Side-chain substitutions in a minibinder against a PIN domain-containing protein

The starting design was a 73-residue minibinder that laid two helices against a PIN domain-containing protein from Sphingomonadales. Every structure and outcome described here was computed, and none rests on a binding measurement.

Target sequence, possibly one domain of the full protein: MTSFVDTSVLFELLETDAKDHQWCRDHIAKAKALGPVFVSDAAYSELSYGMKSVAEVDEAISALALARCGYTDAALFRAAKAFRKYKEENKGPKEGVLPDFFIGALAETEKKPLITRDTKKVSTYFPDLEIISPGS

Starting binder sequence: SEALERYKQRALAIIRARAAEYGLPDLADVEDFDPDDDDDDDDDPNDPAARERRHFRRYRRRILNALDFVLNQ

In silico complex, binder last:
């Protein structure tokens, strides 16, 4: 069984002083025992923010022994529709939230669970998505 | 196991290669990582060379944390 991981969990694995570090280690290890754990293109992009090069990002993901999964047309379409619904229900600037919708849409359309620390938007806008989080 | 040892050595080789590429060979030795090692606190945060060293230490720590995760699972 395969699963997806979001950026919030990736940072917990890479930082020793992070709040949910041990939870993330335990649950990613469980997921890896069941099958590949995928990093989406959107999670890759978010992880890249504090990196100096593609090589650094690739090295971090490789060091975690995680896999990559590219985007499908279904996931891209779903992300746009979820984001549009979010914009219609919420006012004000929407910058910085779009990657959450890309990450959720890929996991939902692939019918795989998402391991995340931040559940509110994904649970609201992707009701068919199985979410694995510290608060669940 | 031999596969885990090869994985470890490959990860350590990546760190050494990055240290050489960034011109920081003094930071390449990671075989005896010491979590209490913070001898870089004297760096000026506005000095570009100090920022490069801090960035590399953060990168190195991330690779070592990932390695620790894999080797202890």
């Amino acid at each position: 069984m395969t699963s997806f991981v979001d950026t919030s969990v990736l940072f917990e694995l890479l930082e020793t002083d992070a709040k949910d570090h041990q939870w993330c280690r335990d649950h990613i290890a469980k997921a890896k025992a069941l099958g590949p754990v995928f990093v989406s293109d959107a999670a890759y992009s978010e992880l890249s923010y504090g990196m100096k090069s593609v090589a650094e990002v690739d090295e971090a993901i490789s060091a975690l022994a995680l896999a990559r999964c590219g985007y499908t047309d279904a996931a891209l379409f779903r992300a746009a529709k979820a984001f549009r619904k979010y914009k219609e229900e919420n006012k004000g600037p929407k910058e910085g939230v779009l990657p959450d919708f890309f990450i959720g849409a890929l996991a939902e359309t692939e019918k795989k669970p998402l391991i995340t620390r931040d559940t509110k938007k994904v649970s609201t806008y992707f009701p068919d998505l199985e979410i694995i989080s510290p608060g669940s | 196991s031999e596969a885990l040892e090869r994985y470890k050595q490959r990860a350590l080789a990546i760190i050494r290669a990055r240290a050489a590429e960034y011109g920081l060979p003094d930071l390449a030795d990671v075989e005896d990582f010491d979590p209490d090692d913070d001898d870089d606190d004297d760096d000026d945060p506005n000095d570009p060379a100090a920022r490069e060293r801090r960035h590399f230490r953060r990168y190195r720590r991330r690779i070592l944390n990932a390695l620790d995760f894999v080797l202890n699972q």

The binder's second helix supplied most of the interface. At one end, its Glu52 paired with target Lys52, and its His55 and Tyr59 hydrogen-bonded to target Glu56 and Glu59, respectively. Farther along, binder Ile63, Ala66, Phe69 and Val70 covered a largely nonpolar surface that included target Ala60, Ala63 and Leu64. From the first helix, binder Tyr7, Ile14, Arg18 and Tyr22 reached the target between Lys52 and Ala63. Each mutant was made from, and compared with, the best design so far.

The Y7V substitution, in the first helix, was expected to hurt binding. Binder Tyr7 had rested on target Ala63 and hydrogen-bonded to the backbone of Ser62 and Ala63. The mutant could not be placed reliably on the target, but valine is short and has no polar group, so it probably could not replace those bonds.

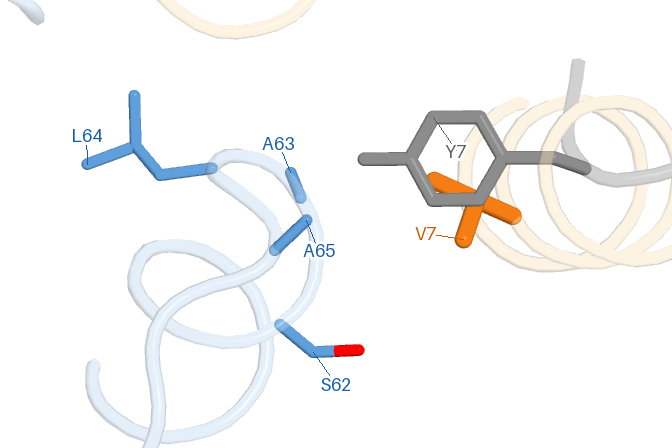
Y7V overlaid on the earlier design's pose near target Ser62 and Ala63, with the old side chain gray, the new one orange and target residues blue. The close-ups each come from a single predicted structure, whose polar contacts are dashed; only those that persist from model to model count as bonds in the text.

The double mutant R62Y/F69H, in the second helix, was expected to hurt badly. Binder Arg62 had lain against target Leu14 and formed a salt bridge with Glu15, while Phe69 had nestled among target Arg25, Ile28, Ala29, Lys32 and Leu64. No dependable binding mode emerged. Losing the charge pair or putting a more polar ring in a greasy site could each have contributed.

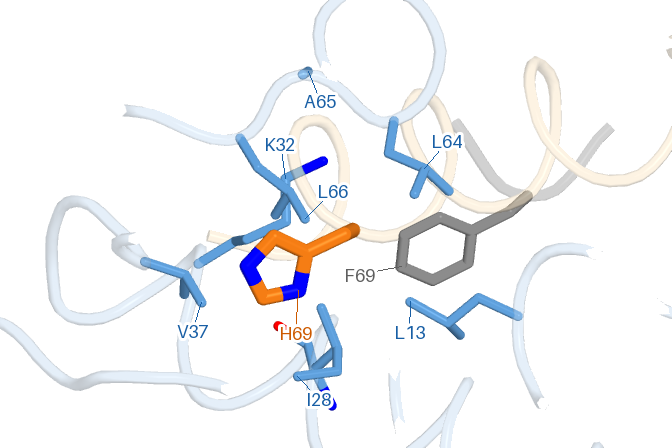
F69H superimposed on the earlier pose, with target Leu13, Ile28, Lys32 and Leu64.

V70Y was also expected to hurt. Near the end of the second helix, binder Val70 had made a compact hydrophobic contact with target Leu64. The mutant's position on the target was uncertain, although a large ring with a hydroxyl group may simply have been a poor fit where valine sat.

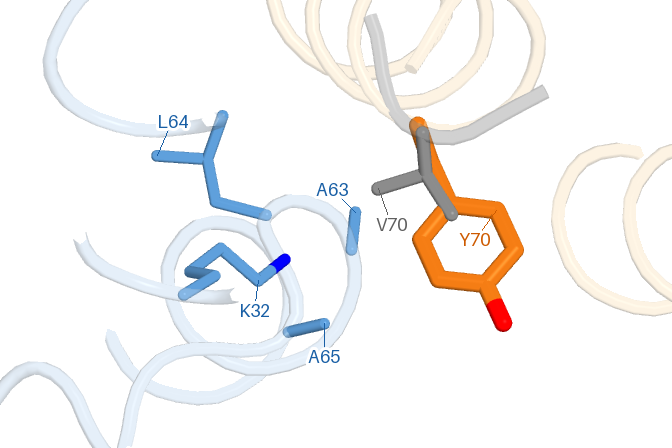
V70Y beside target Lys32, Ala63 and Leu64.

At the binder's C-terminus, Q73L was expected to hurt as well. Gln73 had touched target Ala29, and the leucine version yielded no trustworthy complex. Leucine would seem a reasonable neighbor for alanine, so the original contact does not explain this result.

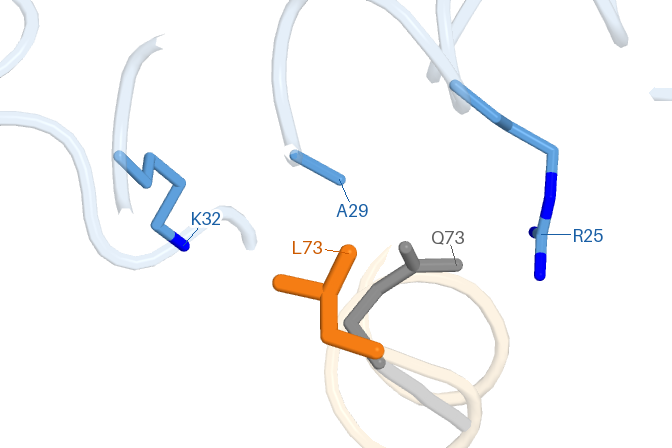
Q73L with target Arg25, Ala29 and Lys32.

Combining H55W/R62V in the second helix was expected to hurt severely. Binder His55 had fitted against target Met51, Lys52 and Glu56, hydrogen-bonding to the last. Tryptophan needs much more room, and valine cannot reproduce the salt bridge from binder Arg62 to target Glu15. The prediction settled on no clear arrangement, and neither substitution could be blamed alone.

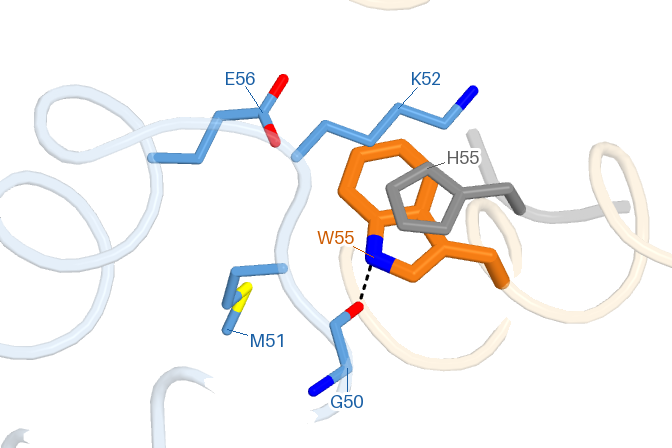
H55W near target Met51, Lys52 and Glu56.

R62I/A66M was expected to hurt a great deal. Binder Ala66 had sat close against target Ala63 and Leu64, where methionine might crowd the helices apart. Isoleucine at binder position 62 gave up arginine's charge and reach, and its branching near the backbone is less comfortable in a helix. Both explanations remained tentative, since the mutant had no well-defined placement.

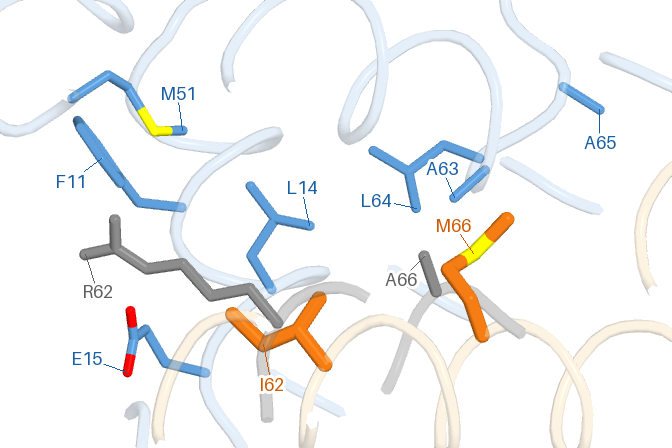
R62I/A66M laid onto the earlier pose, with target Leu14, Glu15, Ala63 and Leu64.

The chemically modest substitution D68N was expected to hurt greatly. Binder Asp68, in the second helix, had formed a salt bridge with target Arg25. Asparagine has nearly the same shape but no charge. Although the new contacts could not be established, so large a response to so small a change suggested that the charge pair helped hold this end of the helix in place.

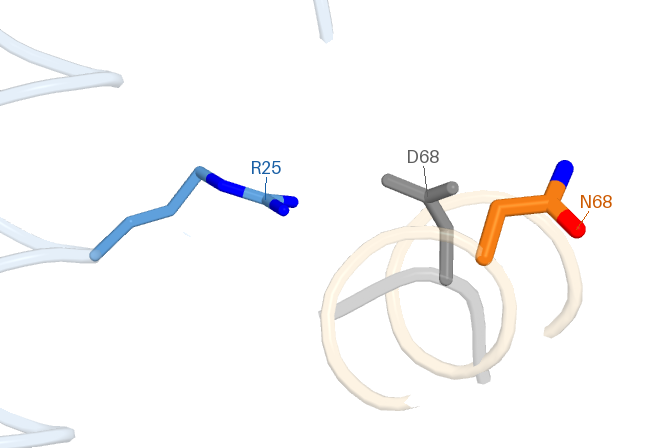
D68N overlaid on the earlier pose next to target Arg25.

In the first helix, R18Y was likewise expected to hurt badly. Binder Arg18 had made a salt bridge with target Glu59, and with tyrosine there the complex was no longer modelled convincingly. Tyrosine can donate a hydrogen bond, but it lacks the positive charge and flexibility that probably suited this acidic stretch of the target.

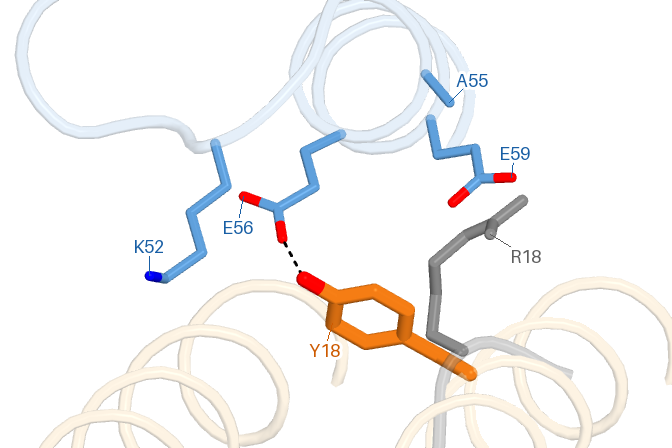
R18Y with target Lys52, Ala55, Glu56 and Glu59.

The pair R62Y/A66F was expected to hurt heavily. It put rigid rings on successive turns of the binder's second helix, one replacing the partner of target Leu14 and Glu15, the other entering the close contact with target Ala63 and Leu64. The mutant's orientation was unresolved. Crowding was a plausible cause, but could not be separated from the loss of the salt bridge.

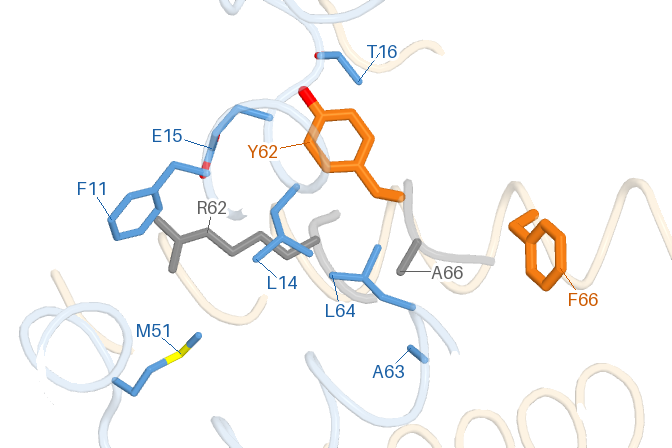
R62Y/A66F superimposed on the earlier pose, with target Leu14, Glu15, Ala63 and Leu64.

Y7H/E31D was expected to help, and this mutant became the best design so far. Binder His7 kept tyrosine's contact with target Ala63 and the hydrogen bond to its backbone, while giving up the bond to Ser62. Unlike valine, histidine still offered a flat ring able to donate a hydrogen bond. Binder position 31, in a loop, had no lasting target contact as either glutamate or aspartate. The contacts did not account for the gain, and neither substitution could take the credit alone.

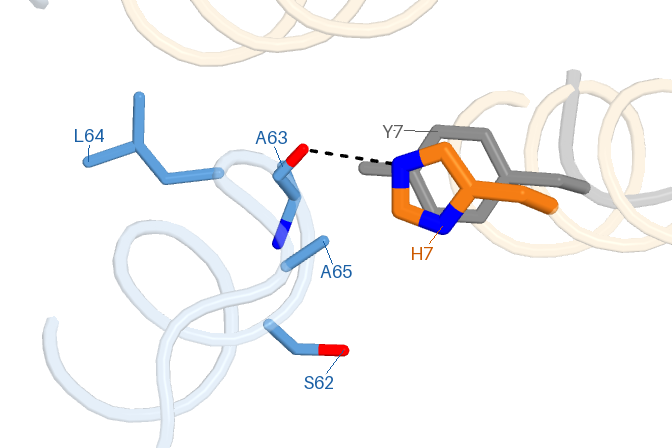
Y7H beside target Ser62, Ala63 and Leu64.

On this new background, N65D was expected to hurt sharply. Binder Asn65, in the second helix, had touched target Leu14 and hydrogen-bonded to its backbone. The mutant could not be positioned with any assurance. Aspartate cannot donate a hydrogen bond as the amide can, and it would also bring negative charge near target Glu15, so both effects may have worked against it.

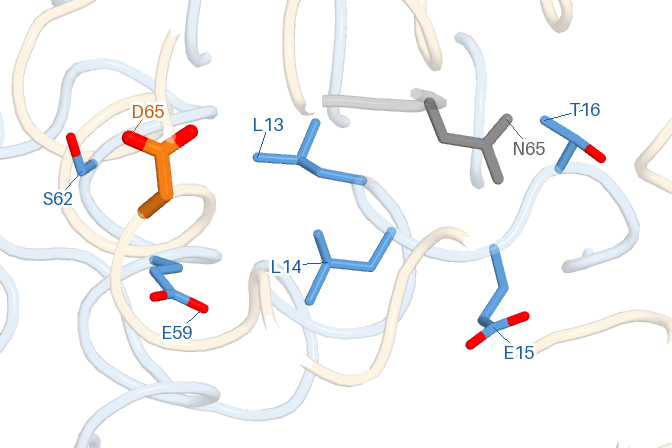
N65D laid onto the earlier pose, with target Leu13, Leu14, Glu15 and Thr16.

R62M was expected to help and was carried forward. Binder Met62 gave up arginine's salt bridge with target Glu15, but still lay against Leu14 and Glu15 and now also reached Met51. A slender, flexible, nonpolar chain apparently suited the space between these target residues. The salt bridge was therefore dispensable, and its loss alone was unlikely to explain the earlier double mutants. Tyrosine, valine and isoleucine may have had the wrong shape here, or the accompanying substitutions may have done the damage.

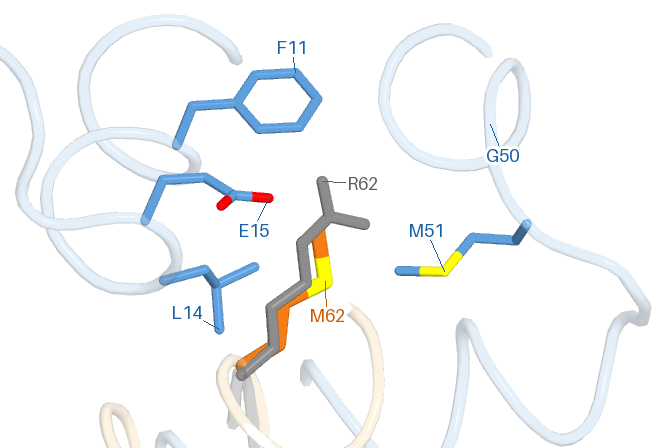
R62M among target Phe11, Leu14, Glu15 and Met51.

D47T was expected to make no real difference and was not kept. Binder position 47 lay in a loop, and neither aspartate nor threonine stayed in contact with the target. Removing a charge away from the interface evidently mattered little in this case.

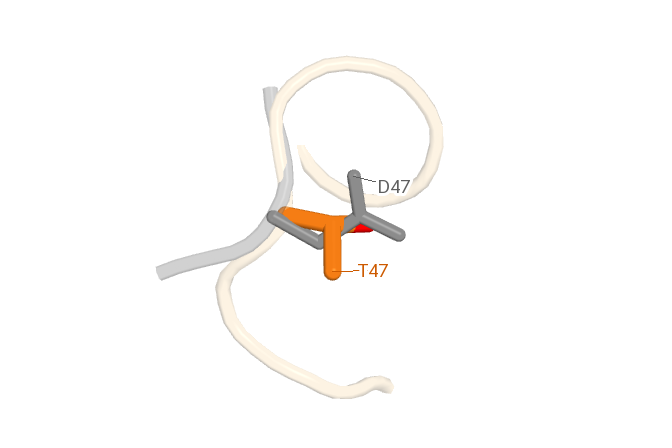
D47T, with no target residue close enough to be drawn.

The second-helix mutant I63M/V70D was expected to hurt substantially. Binder Ile63 had covered target Glu59, Ala60 and Ala63, whereas methionine missed Ala60. Binder Asp70 lost valine's contact with target Leu64 and only grazed Lys32 and Ala63. Elsewhere, binder His55 no longer leaned on target Glu56, nor binder Gln73 on target Lys32. A carboxylate would be poorly suited to covering leucine, but either substitution could have loosened the helix.

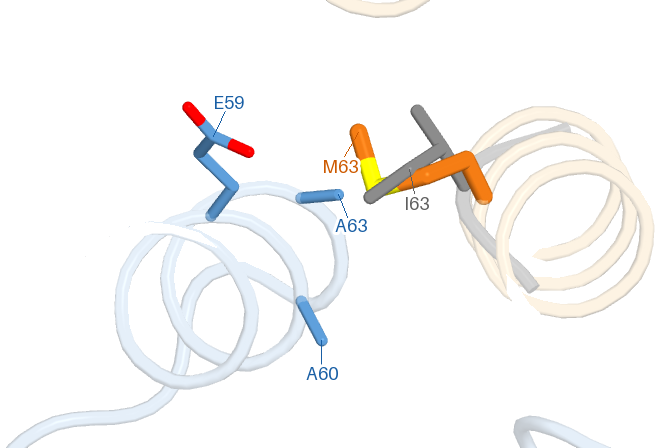
I63M against target Glu59, Ala60 and Ala63.

Returning to the first helix, H7N was expected to hurt greatly. Binder Asn7 lost histidine's hydrogen bond to the backbone of target Ala63 and merely brushed Ser62 and Ala63. Binder Arg18 gained a salt bridge with target Glu56, but binder Tyr22 lost its hydrogen bond to that residue, and binder Gln73 lost touch with target Lys32. Taken with the valine result, this suggested that polarity alone was insufficient: the site seemed to need the reach and flat surface of histidine or tyrosine.

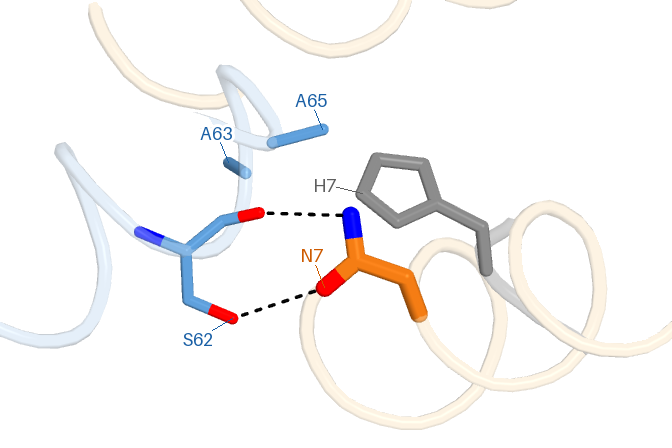
H7N near target Ser62, Ala63 and Ala65.

With N65L, the change was again expected to hurt. Binder Leu65 retained asparagine's contacts with target Leu14 and Thr16 and added Glu15, but could not hydrogen-bond to the Leu14 backbone. Target Glu15 meanwhile lost its salt bridge with binder Arg58 and its contact with binder Met62. Both leucine and aspartate had thus fared worse than asparagine, pointing to a need for a neutral hydrogen-bond donor at this position.

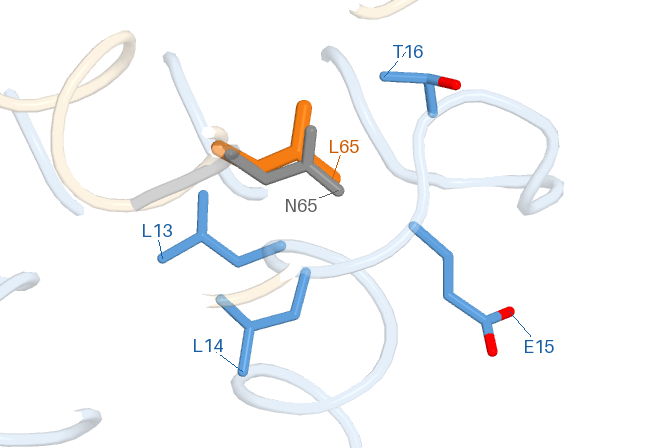
N65L alongside target Leu13, Leu14, Glu15 and Thr16.

I14A, in the first helix, was expected to help and was retained. Binder Ala14 touched target Glu59 just as isoleucine had, so the contacts offered no direct explanation. Alanine favors helices, and a smaller side chain may have left more room around a glutamate that also engaged binder Arg18 and Tyr59.

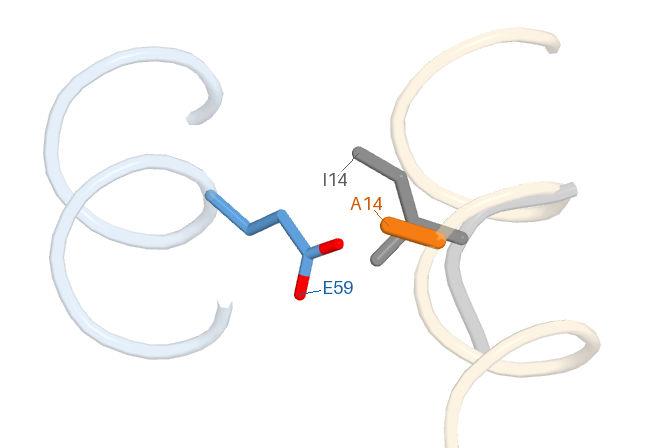
I14A next to target Glu59.

The best design overall carried Y7H/I14A/E31D/R62M. It was predicted to bind far better than the starting design, and its interface was modelled with confidence.

Final binder sequence: SEALERHKQRALAAIRARAAEYGLPDLADVDDFDPDDDDDDDDDPNDPAARERRHFRRYRRMILNALDFVLNQ

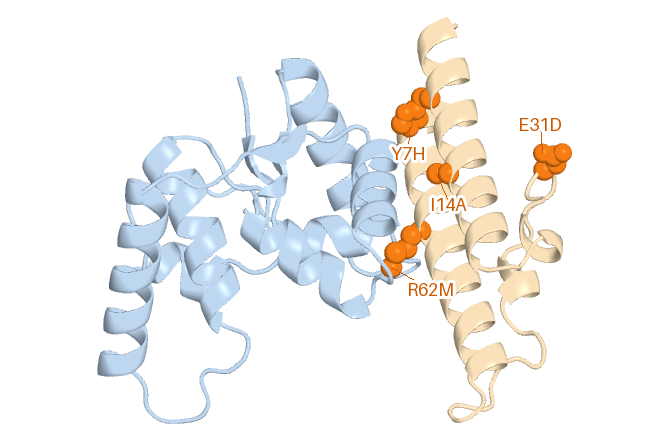
The final complex, with the target pale blue, the binder pale orange and the side chains that differ from the start shown as orange spheres.

Against this target, the predictions favored a close-fitting nonpolar helix face bordered by specific polar contacts. The clearest polar requirements were a positive charge at binder position 18 for target Glu59, a negative charge at 68 for target Arg25, and a neutral amide at 65 for the backbone of target Leu14. Binder position 7 favored a hydrogen-bonding ring against target Ala63. Methionine suited binder position 62, between target Leu14, Glu15 and Met51, while alanine was preferred to isoleucine at 14, valine to tyrosine at 70, and glutamine to leucine at 73.

Binder His55, Ile63, Ala66 and Phe69 also carried the interface, but they were changed only in double mutants, so the case for keeping each is less direct. Binder Glu52 and Arg58 supplied further salt bridges, and Tyr22 and Tyr59 further hydrogen bonds, though none was varied. The predictions argued against neutralizing the charges at binder positions 18 and 68, shortening the side chain at 7, or removing the donor at 65. More tentatively, they argued against adding bulk or charge where the binder meets target Ala63 and Leu64.